# Reading a nanobody interface with the toxin RelE

The target is the addiction module toxin RelE from Pseudomonadota: MSNFELAIHPGAEKEWSKLDGSIKRRFKEKLATERLINPRIAKDALRELPDCYKIKITTPQYRLIYHVNDQERILTILAVTTRDDVYDELRARLK

The starting binder is a nanobody: DVQLVESGGGLVQPGGSLRLSCAASGFTFSNYPMGWFRQAPGKEREFIGAINASGSDTYYEVSEKGRFTISRDNSKNTLYLQMNSLRPEDTAVYYCAAFYINDGLKVTKYWGQGTLVTVSS

Folding the sequences together gives this model.
Amino acid sequence: MSNFELAIHPGAEKEWSKLDGSIKRRFKEKLATERLINPRIAKDALRELPDCYKIKITTPQYRLIYHVNDQERILTILAVTTRDDVYDELRARLK
Amino acid sequence: DVQLVESGGGLVQPGGSLRLSCAASGFTFSNYPMGWFRQAPGKEREFIGAINASGSDTYYEVSEKGRFTISRDNSKNTLYLQMNSLRPEDTAVYYCAAFYINDGLKVTKYWGQGTLVTVSS
């Protein structure tokens, strides 16, 4: 089985719920067609957080951060934010 | 009922080309990203690539190295896979799929029945 299941941290769920439908659709397409099949995209790896990756959109700018669990085959959305300085918050959400 | 029907498979020589079609019905085709997968005998189903709902953006598994091209015609509710420079290792049943993630972030794929491609050695 090559596909991952999608999960979302409660903090990220709150952030997700505030997005416009058009932004949600852009993220959903990228997740479905790319990241849930091949979640480990090297160019989007977060340097300081193992097993974490980003999806960026540019109009308006948002980042979706997710964690990959290969054993359980789960991709967990950790954050949806306009900021790129959220590493401490991301570390707390991983626990 | 969602229905995906692949066609265009068959026997082809190494180095040859085939174009597969996937006819879609039972849903608004233009609203869904689509993809192609394949399964060789005794192996796990393998992702080939995908195309977004509008057809403006494609993603391919790196191992295909530009031999395969995905396109869609939303006016005909049809997804395509153009396969060039075929090799015996491309022998497989080829499946199309529709991708859906609902508002609760639950993932569903809808699968076709498959079409067999045999590349003679």

The site on RelE combines helix residues (W16, K24, K28, E29, L31, A32, T33, E34, L36, I37), strand residues (L6, I8, I77) and loop residues (M1, N38). Numbering runs sequentially along each chain, without an antibody scheme.

Every structure and outcome here is computed, and no binding has been measured. Each design edits the baseline, the best nanobody so far, which at first is the starting sequence.

## A53K/L105D

What follows from placing charges in CDR2 and CDR3?

Prediction: A53K/L105D scores far below the baseline, with no reliable pose. Binder A53 only grazes target E29, whereas L105 nestles against target L6, I8 and W16. Burying aspartate in that nonpolar patch is probably costly, though A53K may contribute.

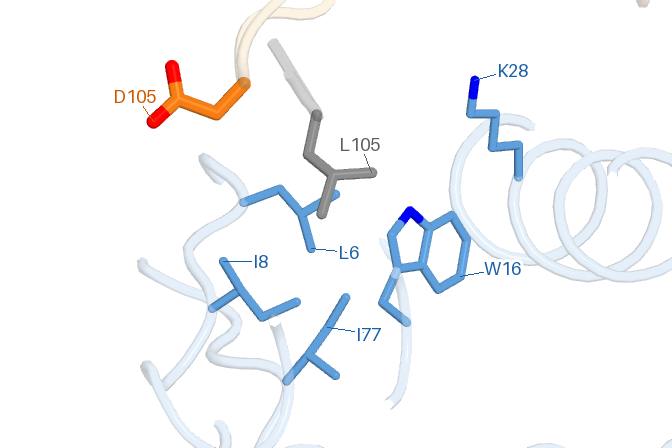
L105D overlaid on the baseline pose, with the old side chain gray, the new orange, and target residues including L6, I8 and W16 blue. Each close-up shows one of several predicted models, with close polar atoms joined by dashes; the text counts only contacts that most of the models share.

## I101P

How does proline fare in CDR3?

Prediction: I101P scores below the baseline. The isoleucine contacts target L6, K28 and A32, and its backbone hydrogen-bonds to K28. Proline restricts the backbone and lacks an amide hydrogen, which may explain why the docking becomes uncertain.

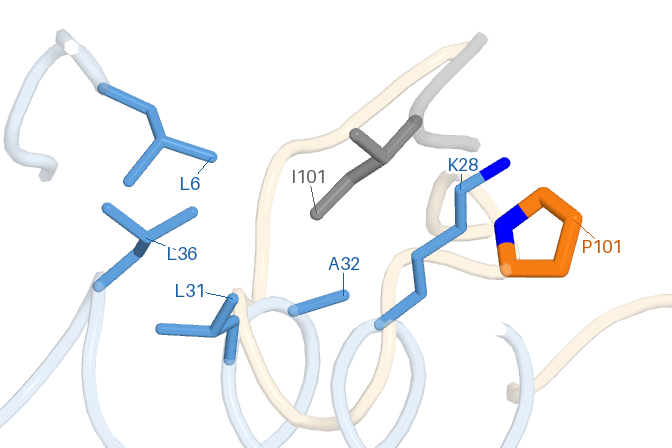
I101P overlaid on the baseline pose, near target L6, K28 and A32.

## A50L/V107F

What do larger nonpolar side chains do in CDR2 and CDR3?

Prediction: A50L/V107F scores below the baseline and cannot be placed confidently. Binder A50 rests against target T33, and V107 against L6 and L36. Either enlargement could crowd a close fit.

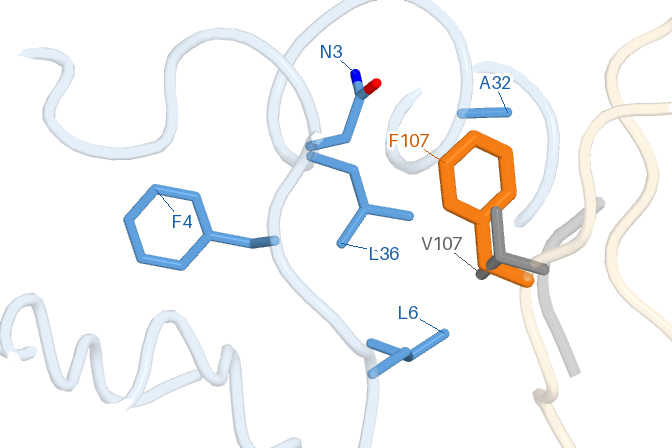
V107F beside target L6 and L36.

## Y59N/L105V

What if a side chain shrinks in each of those loops?

Prediction: Y59N/L105V scores far below the baseline, leaving the pose unresolved. Asparagine may lose the tyrosine's packing against target E34, and valine may fall short of target L6, I8 and W16. The effects cannot be separated here.

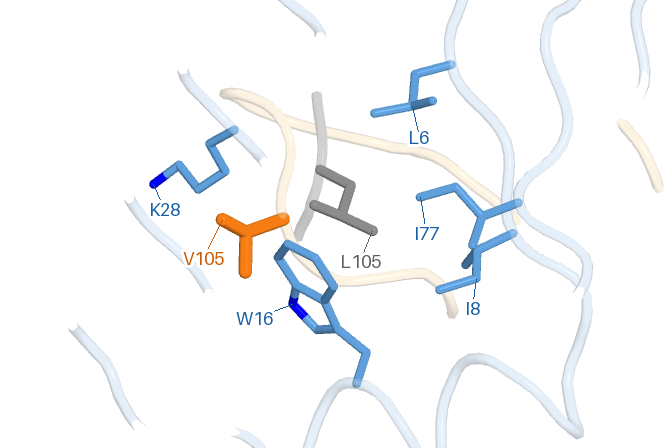
L105V beside target L6, I8 and W16.

## N52R/F99N

How do arginine in CDR2 and asparagine in CDR3 compare with the originals?

Prediction: N52R/F99N scores far below the baseline, without a dependable pose. Binder N52 brushes target E29, while F99 covers target A32 and I37. Lost nonpolar cover, arginine's bulk or both could be responsible.

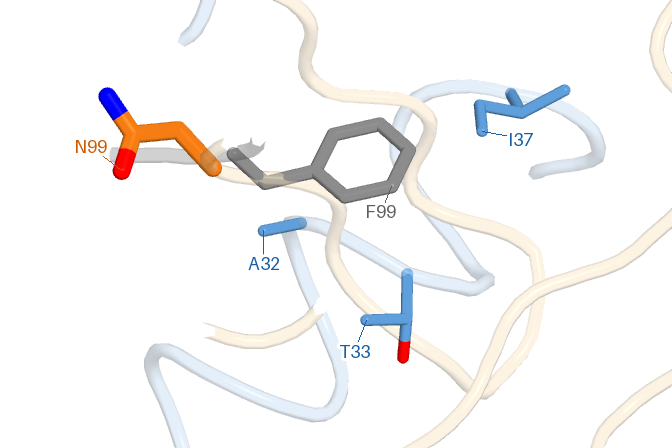
F99N overlaid on the baseline pose, near target A32, T33 and I37.

## I101Q/L105K

What happens when these aliphatic CDR3 residues turn polar?

Prediction: I101Q/L105K scores far below the baseline, and its placement is uncertain. The original side chains meet around target L6, where glutamine and lysine would probably shed water with little compensation.

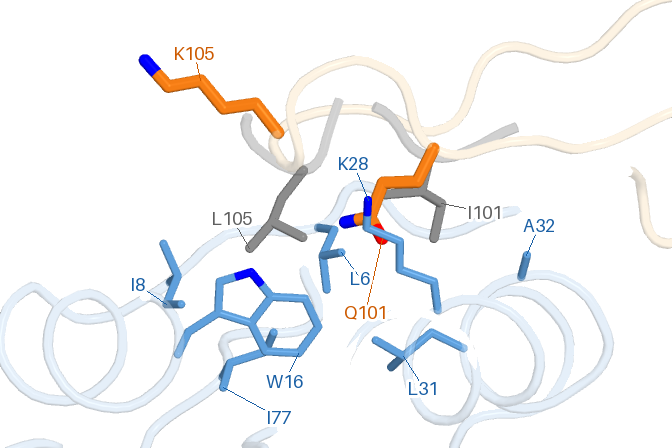
I101Q/L105K overlaid on the baseline pose, near target L6, W16 and K28.

## L105G

What does removing this CDR3 side chain do?

Prediction: L105G scores below the baseline, with no settled pose. Glycine offers nothing to target L6, I8 and W16 and may loosen the loop. This lone edit shows that the leucine itself matters.

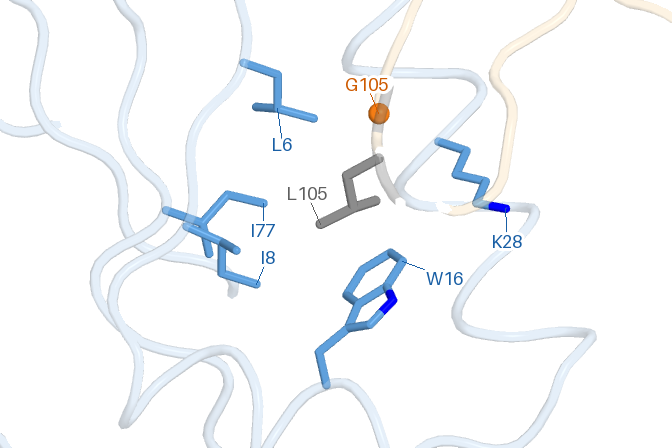
L105G beside target L6, I8 and W16.

## L105Q

How does a neutral amide fare at the same position?

Prediction: L105Q scores far below the baseline and also lacks a reliable pose. The drop exceeds glycine's, suggesting that a polar group against this hydrophobic patch costs more than a gap.

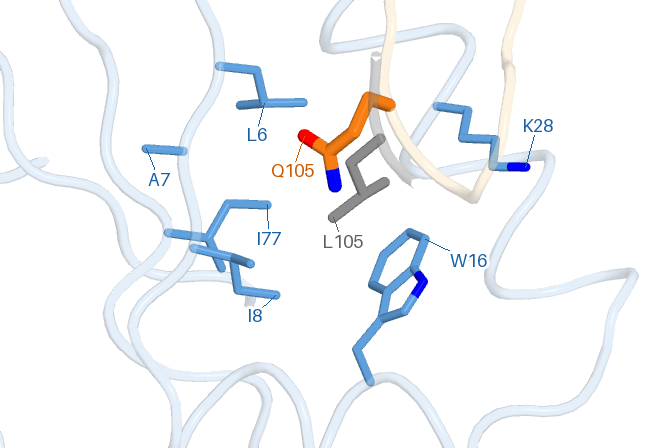
L105Q overlaid on the baseline pose, near target L6, I8 and W16.

## P33K/V107I

What comes of lysine in CDR1 with isoleucine in CDR3?

Prediction: P33K/V107I scores below the baseline, its docking uncertain. Binder P33 lies against target T33, where a long, charged chain may fit poorly. Isoleucine's extra carbon could also crowd target L6 and L36.

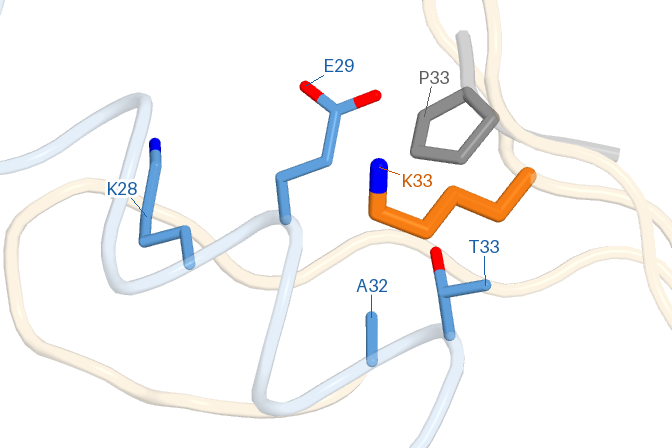
P33K beside target E29, A32 and T33.

## F99W/N102Q

How does CDR3 respond to a larger ring and a longer amide?

Prediction: F99W/N102Q scores below the baseline. Tryptophan keeps the packing against target A32 and I37 and adds a hydrogen bond to A32's backbone, while residue 102 still skims target K28.

Binder I101 gains target L36, but its backbone bond to K28 disappears, as do binder E61's bond to target N38 and binder A50's contact with target T33. These losses seem to outweigh the gains.

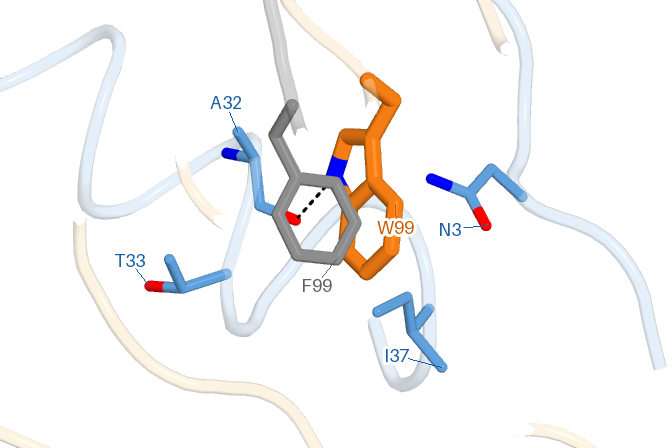
F99W beside target A32 and I37.

## P33V/Y59H

What do valine in CDR1 and histidine in CDR2 change?

Prediction: P33V/Y59H scores above the baseline and replaces it. Valine reaches target A32 as well as T33, and histidine keeps the contact with target E34. Binder D103 gains a backbone hydrogen bond to target W16 and L105 reaches target I77, while F99 leaves target I37. CDR3 may be seated better, though neither edit can take sole credit.

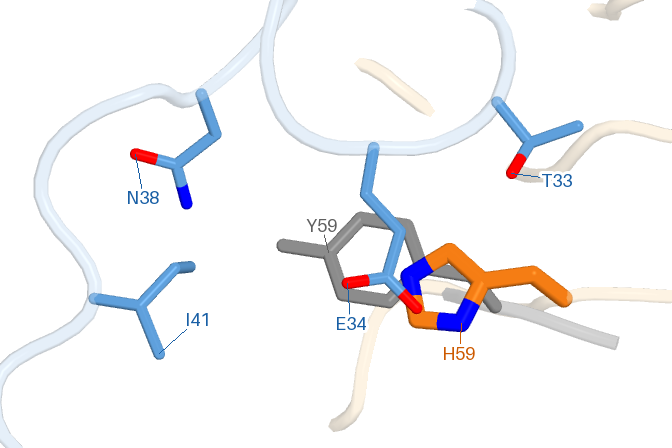
Y59H beside target T33, E34 and N38.

## V33I/Y100E

What if CDR1 gains a carbon and CDR3 an acid?

Prediction: V33I/Y100E scores below the baseline. Isoleucine keeps target T33 but trades A32 for E29, perhaps a poorer partner for a hydrocarbon. Binder residue 100 has no lasting target contact in either form, so contacts cannot explain its part.

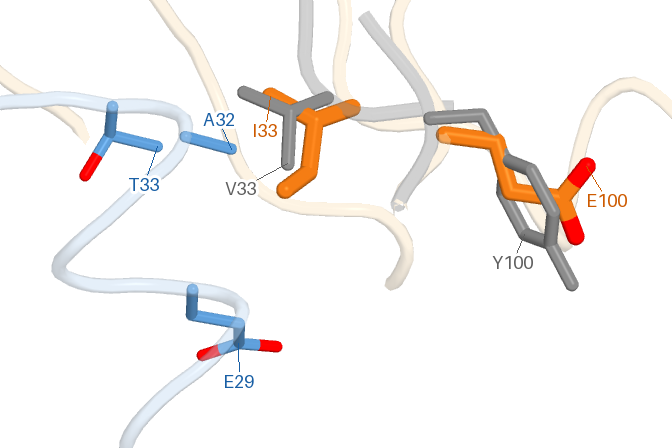
V33I/Y100E with target E29, A32 and T33.

## F99K

How does lysine compare with this CDR3 ring?

Prediction: F99K scores above the baseline and is carried forward. By now the phenylalanine only brushes target S2 and A32, whereas lysine packs against A32. Its flexible carbon chain may supply the contact while its charge stays in water.

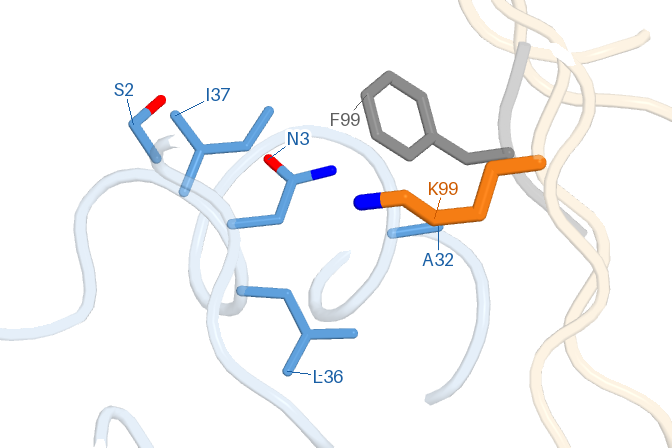
F99K beside target S2, N3 and A32.

## I101L/D103F

What results from rebranching one CDR3 residue and making another aromatic?

Prediction: I101L/D103F scores far below the baseline, with no trustworthy pose. Binder D103 touches target K24 and forms a salt bridge with K28, which phenylalanine cannot make. Leucine may also fit differently among target L6, K28, L31 and A32.

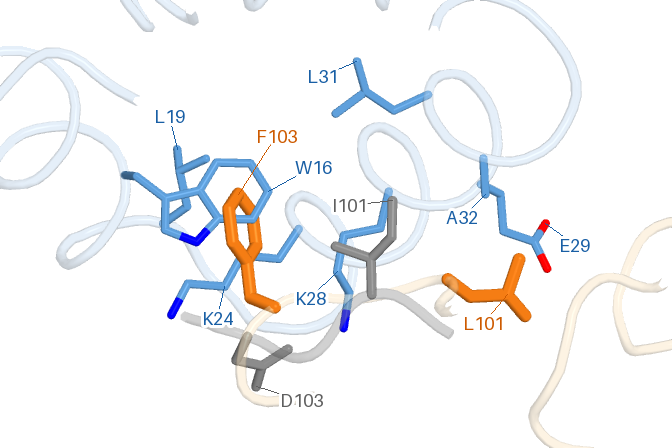
I101L/D103F overlaid on the baseline pose, near target W16, K24 and K28.

## H59Y/K99I

What if tyrosine returns to CDR2 alongside isoleucine in CDR3?

Prediction: H59Y/K99I scores about level with the baseline and is not kept. Tyrosine retains target E34 but loses the histidine's hydrogen bond to N38. Isoleucine contacts target I37 as well as A32, and binder F37, A50 and N52 gain packing against target I37, T33 and E29, respectively. The gains and the loss may cancel.

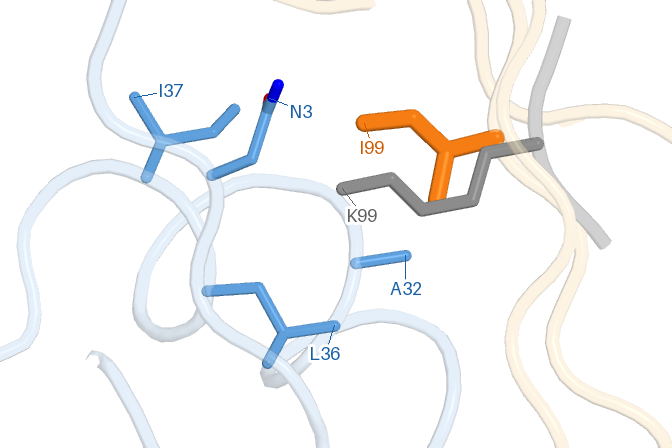
K99I beside target A32 and I37.

## I101Y/D103W

How does CDR3 fare with large aromatic residues?

Prediction: I101Y/D103W scores far below the baseline and is not docked reliably. Tryptophan removes the charge that pairs with target K28, and tyrosine may overfill the space beside target L6 and L31.

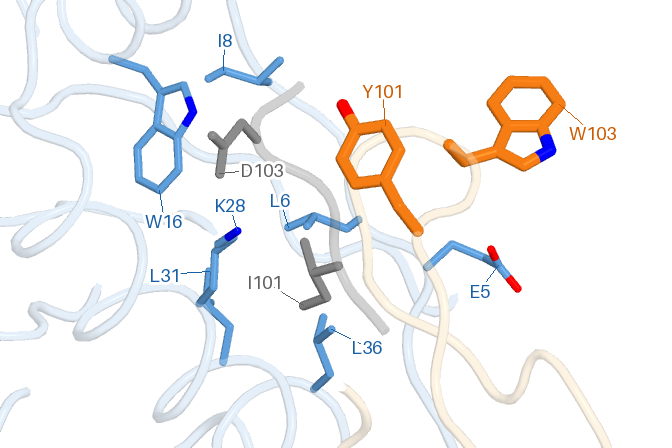
I101Y/D103W overlaid on the baseline pose, near target L6, W16 and K28.

## N102S/K109E

What do a serine and a charge reversal do in CDR3?

Prediction: N102S/K109E scores above the baseline, and both edits stay. Glutamate hydrogen-bonds to target N3, which lysine only grazes, while serine, like asparagine, hardly meets target K28. Binder A50 regains target T33, and H59 loses its bond to target N38. The bond to N3 plausibly helps, but the edits are not tested apart.

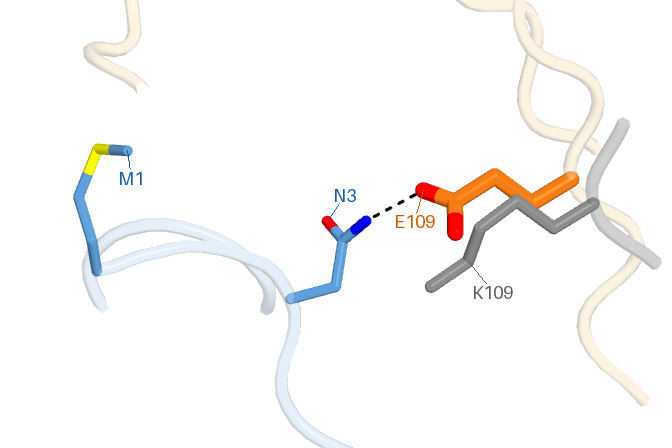
K109E beside target M1 and N3.

## I51S/D103T

What is the effect of small hydroxyl side chains in CDR2 and CDR3?

Prediction: I51S/D103T scores below the baseline. Threonine gives up the salt bridge to target K28, the backbone bond to W16 and the packing against K24. Binder I101 trades target L31 for L36, L105 leaves target I77, and K99 loses a hydrogen bond to target N3. The missing charge is a likely cause, though binder residue 51, without steady target contact either way, could affect loop support.

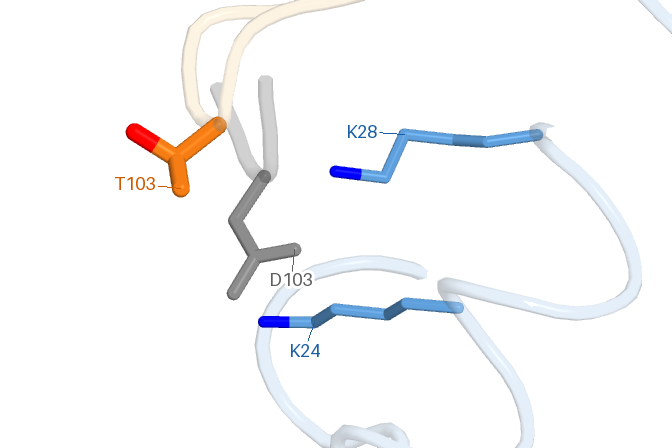
D103T beside target K24 and K28.

## V33H/H59N

What follows from histidine in CDR1 and asparagine in CDR2?

Prediction: V33H/H59N scores above the baseline and takes its place. Histidine keeps target A32 and T33 and adds E29, an acid that may suit its polar ring. Asparagine exchanges packing against target E34 for a hydrogen bond to T33's backbone. Together they apparently outweigh binder L105's lost contact with target I77.

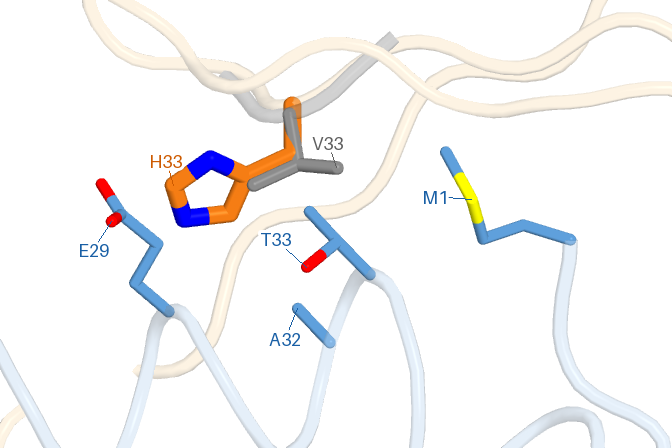
V33H beside target E29, A32 and T33.

## P33H/Y59N/F99K/N102S/K109E

The best design overall carries these edits and scores far above the start, with a confidently predicted interface.

Its sequence is: DVQLVESGGGLVQPGGSLRLSCAASGFTFSNYHMGWFRQAPGKEREFIGAINASGSDTNYEVSEKGRFTISRDNSKNTLYLQMNSLRPEDTAVYYCAAKYISDGLKVTEYWGQGTLVTVSS

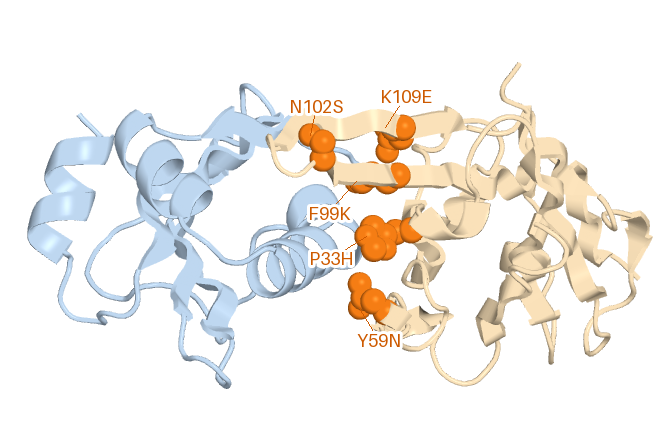
The whole complex, with RelE pale blue, the nanobody pale orange and side chains that differ from the start as orange spheres.

## What RelE wants from a binder

The predictions favor an aliphatic CDR3 core around target L6. Binder L105 also covers target I8 and W16, I101 lies along target K28, L31 and A32, and V107 adds compact packing. Beside them, an acid at binder position 103 pairs with target K28.

Around this core, the predictions favor polar side chains that pack or hydrogen-bond: binder H33 against target E29, A32 and T33, N52 at target E29, N59 at the backbone of target T33, K99 against target A32, and glutamate at binder position 109. In the framework, F47 covers target I37 and E61 bonds to target N38.

The clearest things to avoid are glutamine or glycine at binder position 105 and proline at 101. Paired edits argue, less directly, against charge at 105, losing the acid at 103, and extra bulk at 50, 101 or 107.